Antibody variants against a bacterial acyl carrier protein

The antibody Fv covers a largely helical surface of a bacterial acyl carrier protein, where exposed leucine, valine and alanine side chains lie among aspartates, lysines and arginines. All structures and binding changes described here are predictions of a computational model, not experimental observations.

Target sequence: MTKEEVLGKVVEILKKYSKADVAEDAIKMETTILDDLKVNSARLVDIVLDFEDTFDIEVEDDDADKVRTVGDGVELILAKI

Starting Fv: VH: QVQLQESGPGLVKPSETLSLTCTVSGFSVSYGFWHWVRQAPGKGLEWLGVIQGGVSTLYNTPFTSRLTISVDTSKNQFSLKLSSVTAADTAVYYCARDGGGIAFHWGQGTLVTVSS VL: EIVLTQSPDFQSVTPKEKVTITCRASQSVENHLHWYQQKPDQSPKLLIKHASELVSGIPSRFSGSGSGTDFTLTINSLEAEDAATYYCQQNYDWPVTFGQGTKLEIK

Co-folded model of the target and the binder:
């Protein structure tokens, strides 16, 4: 999968859990999960489960902790696929 | 294994600023979720706020005008400042880490008494 | 804000009896509900995470159940060392909230 394809799926997943009123095309690699998307750690766990299912990967708890931005999520996935 | 230890003055005068530091070992404060919680004597647990990676904060509504949570990455610490304290702010203050799951790993707690 | 209401507030119990503590959320928290034990002058100790997952090192007499809004912590054969205050916590939605606590004492 390309970086752009991964990003597209990541943005789709993040929109399901975000409390922010943010258009999909406004979500960038530098978009923060806590501040920009209003996602807490409990939602991050759910997001990671969706990443595992969507990309057929396994994500360690320590890896999930290092995800601060959309881009962190994309790079985590690229390292595992 | 992450370890958290609170430190700071045990006595603060009314109207002054309560200032506490949580020293973290075994994990970098630049990542994860770092919380402050307090417990008044004989009372329940009250969540104060969180900082993610030194950049994003969220404070519980009653504290938004008085509370600041910050990170010092060079010392691997995060801190709490609570301004304009009264006797109602007397409590044991805990720092905690939320580690990718949603359960807290707690520090040992430090008692802060607000008294003249 | 999600309010967690525990029941009972206080219970005096005989060793070896079964103890049940409930936690009701004002709206669904799915399985993002955790249980802590707190003894005097100690920080809270995690017992059960995600409603029903027993934490490593916690005695098997502790169990948790429920999802959505109604949750239960069970101690299946109370021991003297279980005298403590028990709290439920949700970290499903901000602000993070705790139940008011349930104090267990030994008769």
């Amino acid at each position: 999968m390309t970086k752009e394809e991964v990003l597209g799926k990541v943005v789709e997943i993040l929109k399901k859990y975000s409390k922010a009123d943010v258009a999909e095309d406004a979500i960038k690699m530098e978009t923060t999960i806590l501040d920009d998307l209003k996602v807490n750690s409990a939602r991050l766990v759910d997001i990671v489960l969706d990443f595992e299912d969507t990309f057929d990967i396994e994500v360690e708890d320590d890896d999930a902790d290092k995800v601060r931005t959309v881009g962190d999520g994309v790079e985590l996935i690229l390292a595992k696929i | 294994q992450v370890q958290l230890q609170e430190s700071g003055p045990g006595l603060v005068k009314p109207s002054e600023t309560l200032s506490l530091t949580c020293t973290v070992s075994g994990f970098s404060v630049s990542y994860g979720f770092w919380h402050w919680v307090r417990q008044a004597p004989g009372k329940g647990l009250e969540w104060l706020g969180v900082i993610q990676g030194g950049v994003s904060t969220l404070y519980n509504t009653p504290f938004t005008s008085r509370l600041t949570i910050s990170v010092d990455t060079s010392k691997n610490q995060f801190s709490l400042k609570l301004s304009s304290v009264t006797a109602a702010d007397t409590a044991v203050y805990y720092c905690a880490r939320d580690g990718g799951g949603i359960a807290f790993h707690w520090g040992q707690g430090t008692l802060v008494t607000v008294s003249s | 804000e999600i309010v967690l209401t525990q029941s009972p507030d206080f219970q005096s119990v005989t060793p070896k009896e079964k103890v049940t503590i409930t936690c009701r959320a004002s709206q669904s928290v799915e399985n993002h509900l955790h249980w802590y034990q707190q003894k005097p002058d100690q920080s809270p100790k995690l017992l059960i995470k995600h409603a029903s997952e027993l934490v490593s090192g916690i005695p098997s007499r502790f169990s948790g159940s429920g999802s959505g809004t109604d949750f239960t912590l069970t101690i299946n054969s109370l021991e003297a060392e279980d005298a403590a205050t028990y709290y439920c916590q949700q970290n499903y939605d901000w602000p993070v909230t705790f139940g008011q606590g349930t104090k267990l004492e030994i008769k």

Binder residues carry H: for the heavy chain or L: for the light chain, and target residues have no prefix. Numbering is sequential along each chain. Each variant is built on and compared with the parent sequence, the best design up to that point.

Variant 1 is H:S56R/H:G99D. In the parent sequence, H:S56 in CDR-H2 rests against L34, and H:G99 in CDR-H3 grazes D65. Predicted affinity is lower. The model cannot place this variant reliably, but a new carboxylate near D65 may be repelled.

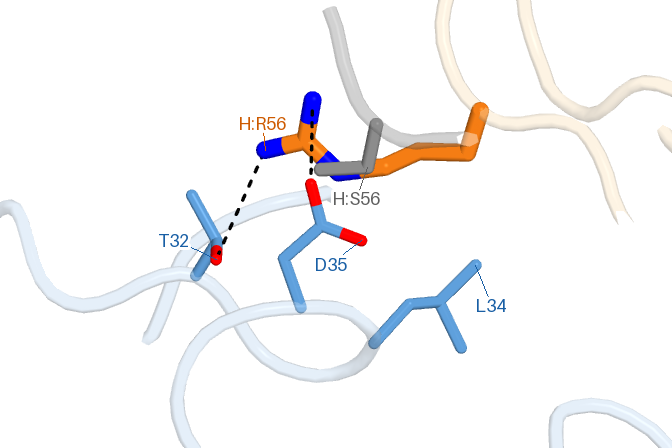
H:S56R beside target T32, L34 and D35, with the old side chain gray, the new one orange and target residues blue. In every panel, a dashed line is a polar contact in that particular model; the description keeps to bonds found in a majority of the models.

Variant 2, H:F33I/L:D93N, changes a CDR-H1 ring that lies against S41 and L44 and a CDR-L3 aspartate that forms a salt bridge with K19. It scores below the parent sequence, and its pose is uncertain. Isoleucine lacks the flat aromatic face and asparagine lacks the charge, so either loss could matter.

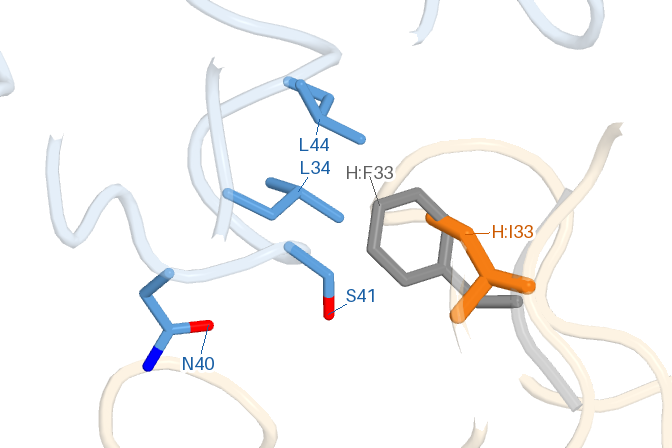
H:F33I with target L34, N40, S41 and L44.

In variant 3, H:G53P/H:G101F replaces two glycines. The backbone of H:G53 in CDR-H2 hydrogen-bonds to R68, while H:G101 in CDR-H3 just reaches S41 and V45. By the model, this variant is less likely to bind. No dependable structure emerges, though proline may force the backbone away from the shape that meets R68.

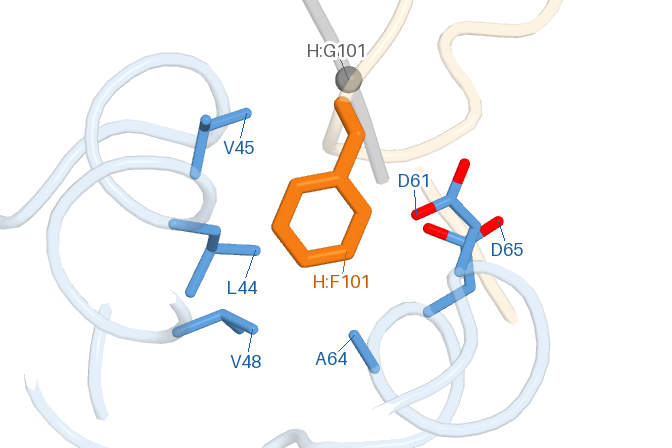
H:G101F with target L44, V45, V48, D61, A64 and D65.

Variant 4, H:S56T/L:D93Y, alters the serine next to L34 and the aspartate paired with K19. It is inferior by the score. The new contacts are unresolved, but tyrosine cannot supply the negative charge that complements the lysine, a plausible cost.

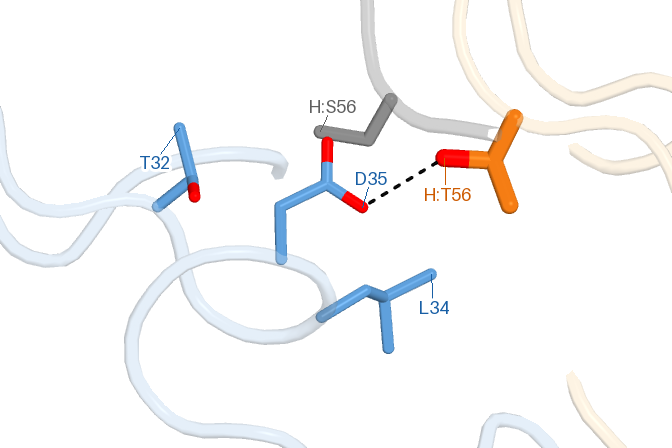
H:S56T near target T32, L34 and D35.

Variant 5 carries H:S30Q/L:D93S. H:S30 in CDR-H1 has only marginal contact with R68, whereas L:D93 holds the K19 salt bridge. Predicted affinity is lower, with no clear binding geometry. Since small, medium and large neutral residues at L:93 all accompany losses, the missing charge is a likelier cause than size, although none is tested alone.

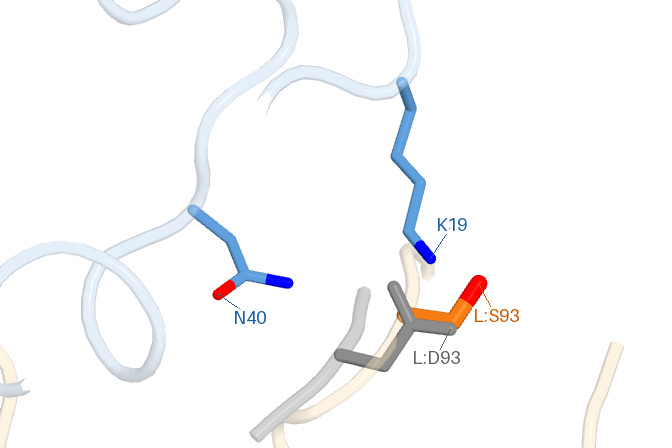
L:D93S near target K19 and N40.

Variant 6, H:S56R/L:E30K, puts positive charges at the L34 contact and in CDR-L1, where L:E30 pairs with R43 but also sits near the like-charged D46. The parent sequence scores above it, and the variant's placement is doubtful. Lysine might suit D46 while repelling R43, and its effect cannot be separated from that of the new arginine.

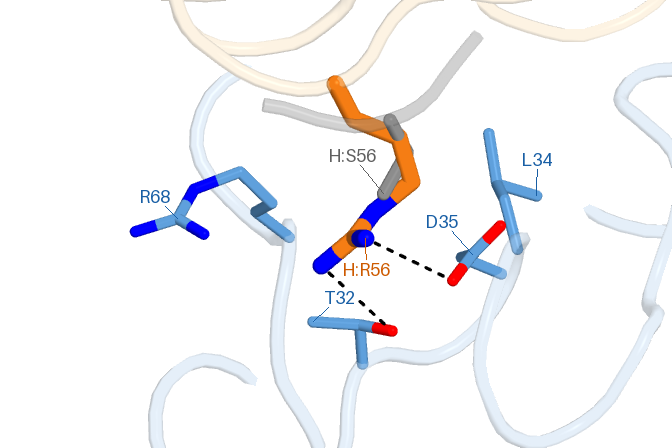
H:S56R with target T32, L34, D35 and R68.

Variant 7 is H:F33Y/H:G53T, at the ring covering S41 and L44 and the glycine bonded to R68. The model rates it less likely to bind and settles on no trustworthy pose. The tyrosine hydroxyl may be hard to accommodate, or the branched threonine may strain CDR-H2.

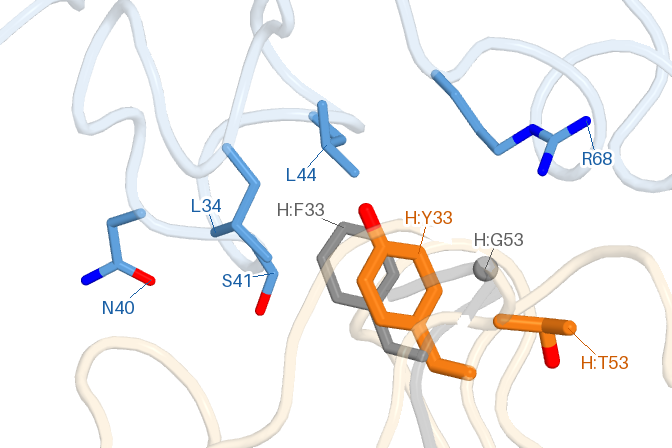
H:F33Y/H:G53T with target L34, N40, S41, L44 and R68.

Variant 8, H:S56G/H:I102R, removes the side chain against L34 and replaces a CDR-H3 isoleucine that contacts A42. It is superior by the score, and both edits enter the parent sequence. H:R102 lies against D61 and forms salt bridges with D61 and D65, while H:G56 only skims L34 and D35. Elsewhere, R43 gains a hydrogen bond to the L:Y92 backbone and loses its salt bridge with L:E30. A positive charge between two aspartates is a reasonable explanation for the gain, though the glycine may contribute.

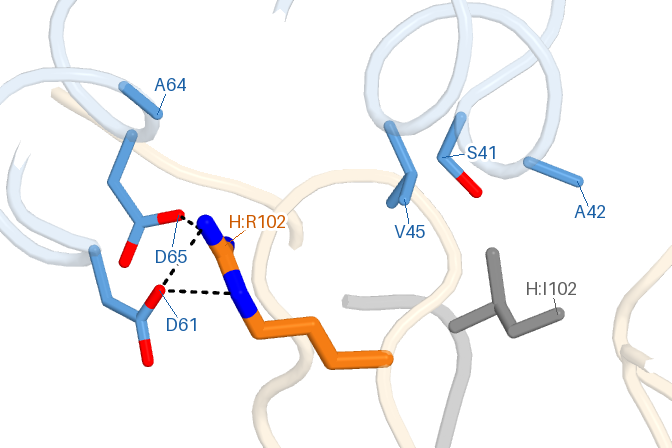
H:I102R with target S41, A42, V45, D61, A64 and D65.

Variant 9 makes H:G56L/H:R97K. The glycine lies at the edge of L34 and D35, and H:R97 in CDR-H3 now pairs with both D62 and D65. Predicted affinity is about unchanged, so the parent sequence stays. H:L56 packs against L34, and H:K97 keeps only the D65 bridge. L:E30 regains its bridge to R43 and L:H32 bonds to D46, but packing is lost between H:Q52 and L34, H:V55 and R68, and L:H32 and A42. These gains and losses may roughly cancel.

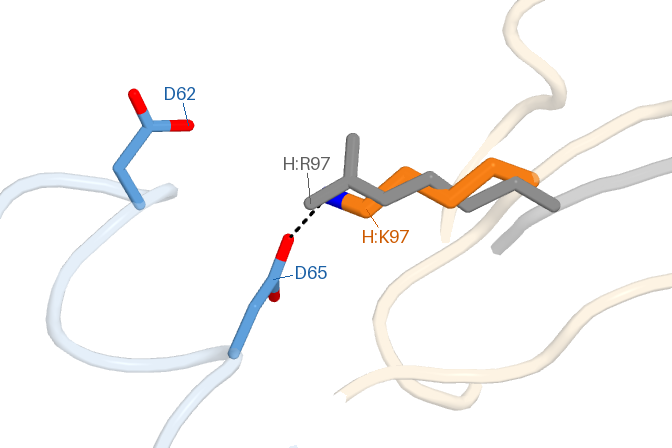
H:R97K beside target D62 and D65.

In variant 10, H:Y31N/H:G56E replaces the CDR-H1 tyrosine lying along K66 and R68 and the glycine near L34 and D35. It scores below the parent sequence. With no reliable structure, the reasons are conjecture: asparagine offers less surface to the long basic side chains, and glutamate could repel D35.

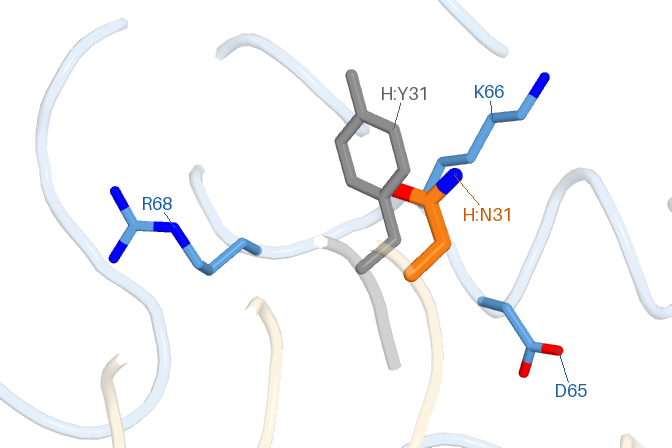
H:Y31N with target D65, K66 and R68.

Variant 11 is H:G32L/H:G53R. H:G32 in CDR-H1 shares a backbone-to-backbone hydrogen bond with D65, and H:G53 now only brushes R68. Predicted affinity is far lower, and the model finds no convincing pose. Leucine may obstruct the close approach of the backbones, while arginine brings like charge toward R68.

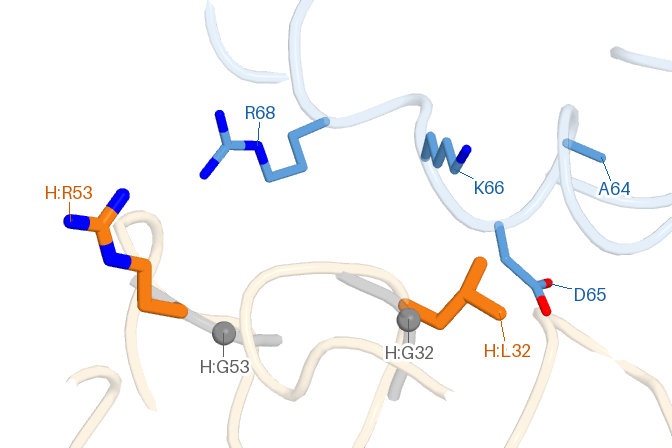
H:G32L/H:G53R laid onto the pose of the parent sequence, with target A64, D65, K66 and R68.

Variant 12, H:G56A/L:D93P, changes the glycine bordering L34 and D35 and the aspartate that now bonds to N40 as well as K19. It is far inferior by the score. Its contacts cannot be assigned, but proline removes the carboxylate and could also distort CDR-L3.

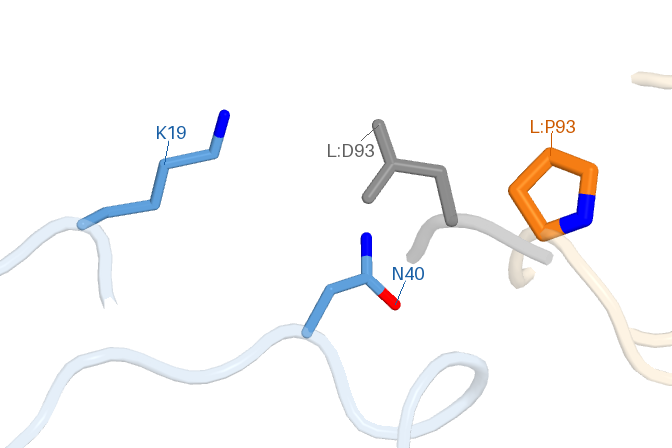
L:D93P beside target K19 and N40.

Variant 13 replaces two tyrosines through H:Y31K/L:Y92Q. H:Y31 contacts K66 and R68, and L:Y92 in CDR-L3 leans on R43 while its backbone bonds to N40 and R43. By the model, binding is much less likely, and the arrangement of the complex is unclear. Both rings lie against basic side chains, so lost packing and repulsion of the new lysine are plausible causes.

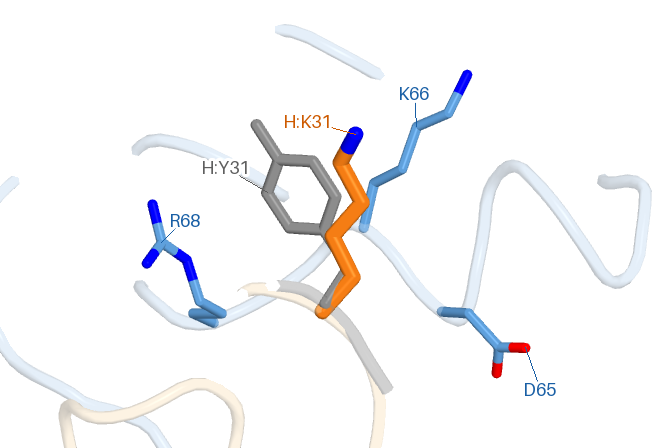
H:Y31K with target D65, K66 and R68.

Variant 14 is H:G101Y/L:W94K. Here H:G101 makes a main-chain hydrogen bond with the S41 backbone, and L:W94 in CDR-L3 covers L34, N40 and S41. The variant scores below the parent sequence and has no well-defined pose. Lysine probably replaces the broad indole poorly over L34, while the tyrosine's share is unknown.

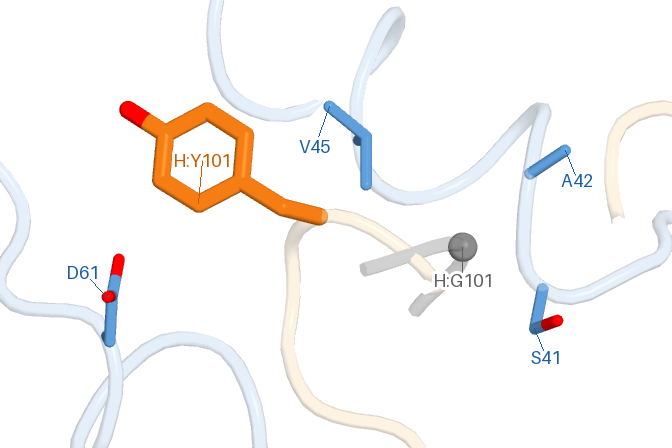
H:G101Y laid onto the pose of the parent sequence, with target S41, A42, V45 and D61.

Variant 15 carries H:G100P/L:H32W. H:G100 in CDR-H3 lightly touches S41, V45 and D65, and L:H32 in CDR-L1 sits against A42 and hydrogen-bonds to R43. Predicted affinity is far higher, and this becomes the parent sequence. L:W32 gives up the hydrogen bond but spans both A42 and V45, while H:P100 only grazes D61. The larger ring probably suits this nonpolar patch, and proline may steady the loop, but neither edit is isolated.

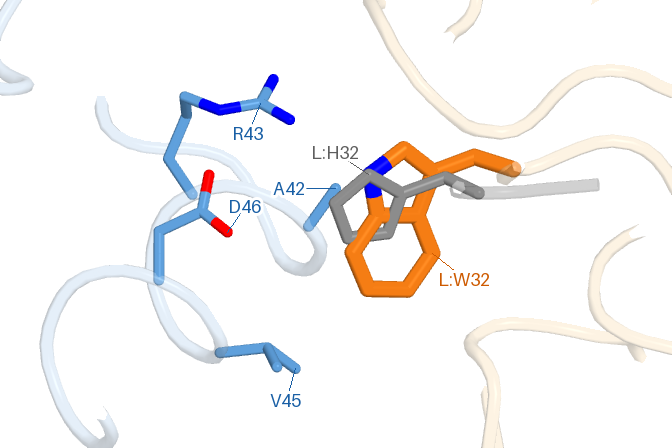
L:H32W with target A42, R43, V45 and D46.

Variant 16, H:G56S/H:G101I, restores serine near L34 and D35 and replaces a CDR-H3 glycine that now has no persistent target contact. It scores far below the parent sequence. H:S56 contacts T32 and D35 and bonds to the D35 backbone, while H:I101 finds no steady partner. H:V50 and H:L58 gain packing on L34, as does H:V55 on T32, but H:F33 loses L44 and L:W94 loses S41. These contacts do not readily explain so large a drop.

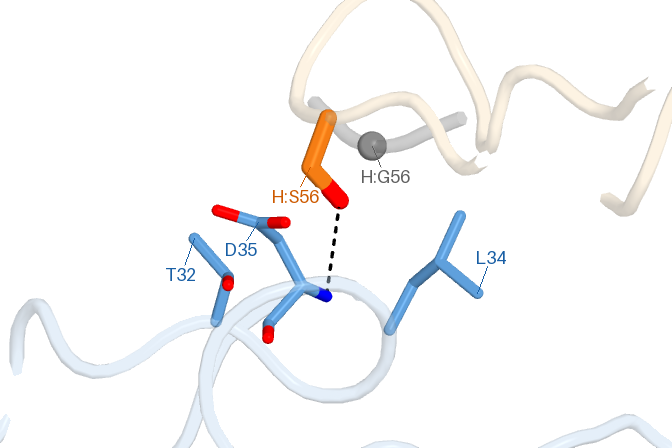
H:G56S near target T32, L34 and D35.

Variant 17 is H:G101W/H:R102I. The glycine has no lasting contact, whereas H:R102 now lies against S41, A42 and V45 and pairs with D65. The model finds this variant more likely to bind, and both edits are kept. H:W101 packs against V45, L49 and D61, while H:I102 scarcely reaches D65. The H:S30 backbone gains a bond to R68, H:F33 gains contact with N40 and H:V50 with L34, and L:W94 loses S41. Covering V45 and L49 may outweigh the lost salt bridge. The variants with phenylalanine, tyrosine or isoleucine at H:101 have different accompanying edits, so their losses could reflect context as much as side-chain shape.

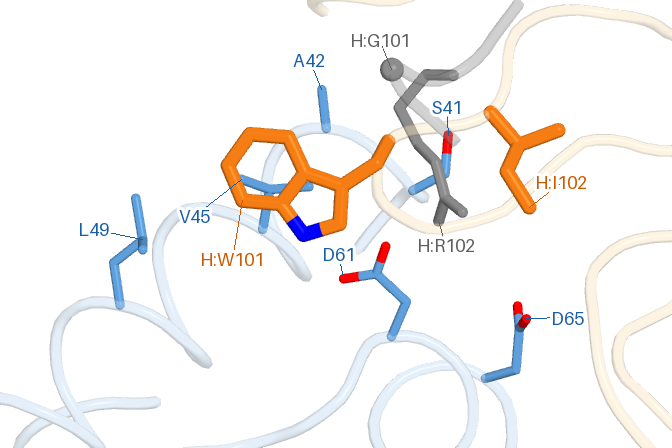
H:G101W/H:R102I with target S41, A42, V45, L49, D61 and D65.

Variant 17 is the best design overall and scores far above the start. Its net edits are H:S56G/H:G100P/H:G101W/L:H32W, since H:102 has returned to isoleucine.

Final Fv: VH: QVQLQESGPGLVKPSETLSLTCTVSGFSVSYGFWHWVRQAPGKGLEWLGVIQGGVGTLYNTPFTSRLTISVDTSKNQFSLKLSSVTAADTAVYYCARDGPWIAFHWGQGTLVTVSS VL: EIVLTQSPDFQSVTPKEKVTITCRASQSVENWLHWYQQKPDQSPKLLIKHASELVSGIPSRFSGSGSGTDFTLTINSLEAEDAATYYCQQNYDWPVTFGQGTKLEIK

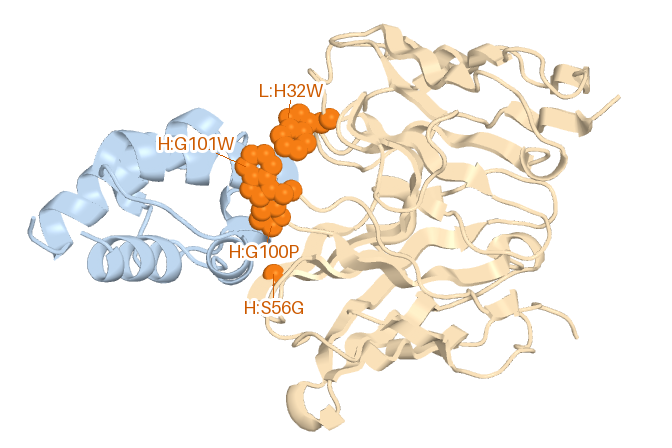
The whole final complex, with the target pale blue, the binder pale orange and side chains that differ from the start as orange spheres.

Against this target, the predictions favor broad nonpolar coverage of A42, V45 and L49, supplied here by tryptophans at L:32 and H:101. Next to them, H:P100 rests on L44, A64 and D65 in the final complex. They also favor keeping the surrounding aromatics: H:Y31 along K66 and R68, H:F33 over N40, S41 and L44, L:Y92 against R43, and L:W94 on L34, K38 and N40.

The favored polar contacts are an aspartate at L:93 for K19, a positive residue at H:97 for D65, and glycine at H:32, whose backbone meets that of D65. H:D98 hydrogen-bonds to S41 but is never varied. H:102 can be arginine or isoleucine depending on its neighbors, and H:56 is glycine in the best design, with leucine tolerated in one pairing. The predictions argue against neutralizing L:93, replacing the rings of the tyrosines, phenylalanine and tryptophan named above, adding side chains at H:32 or H:53, and placing like charges near D65, R43 or R68. Because every variant carries two edits, each of these preferences remains an inference.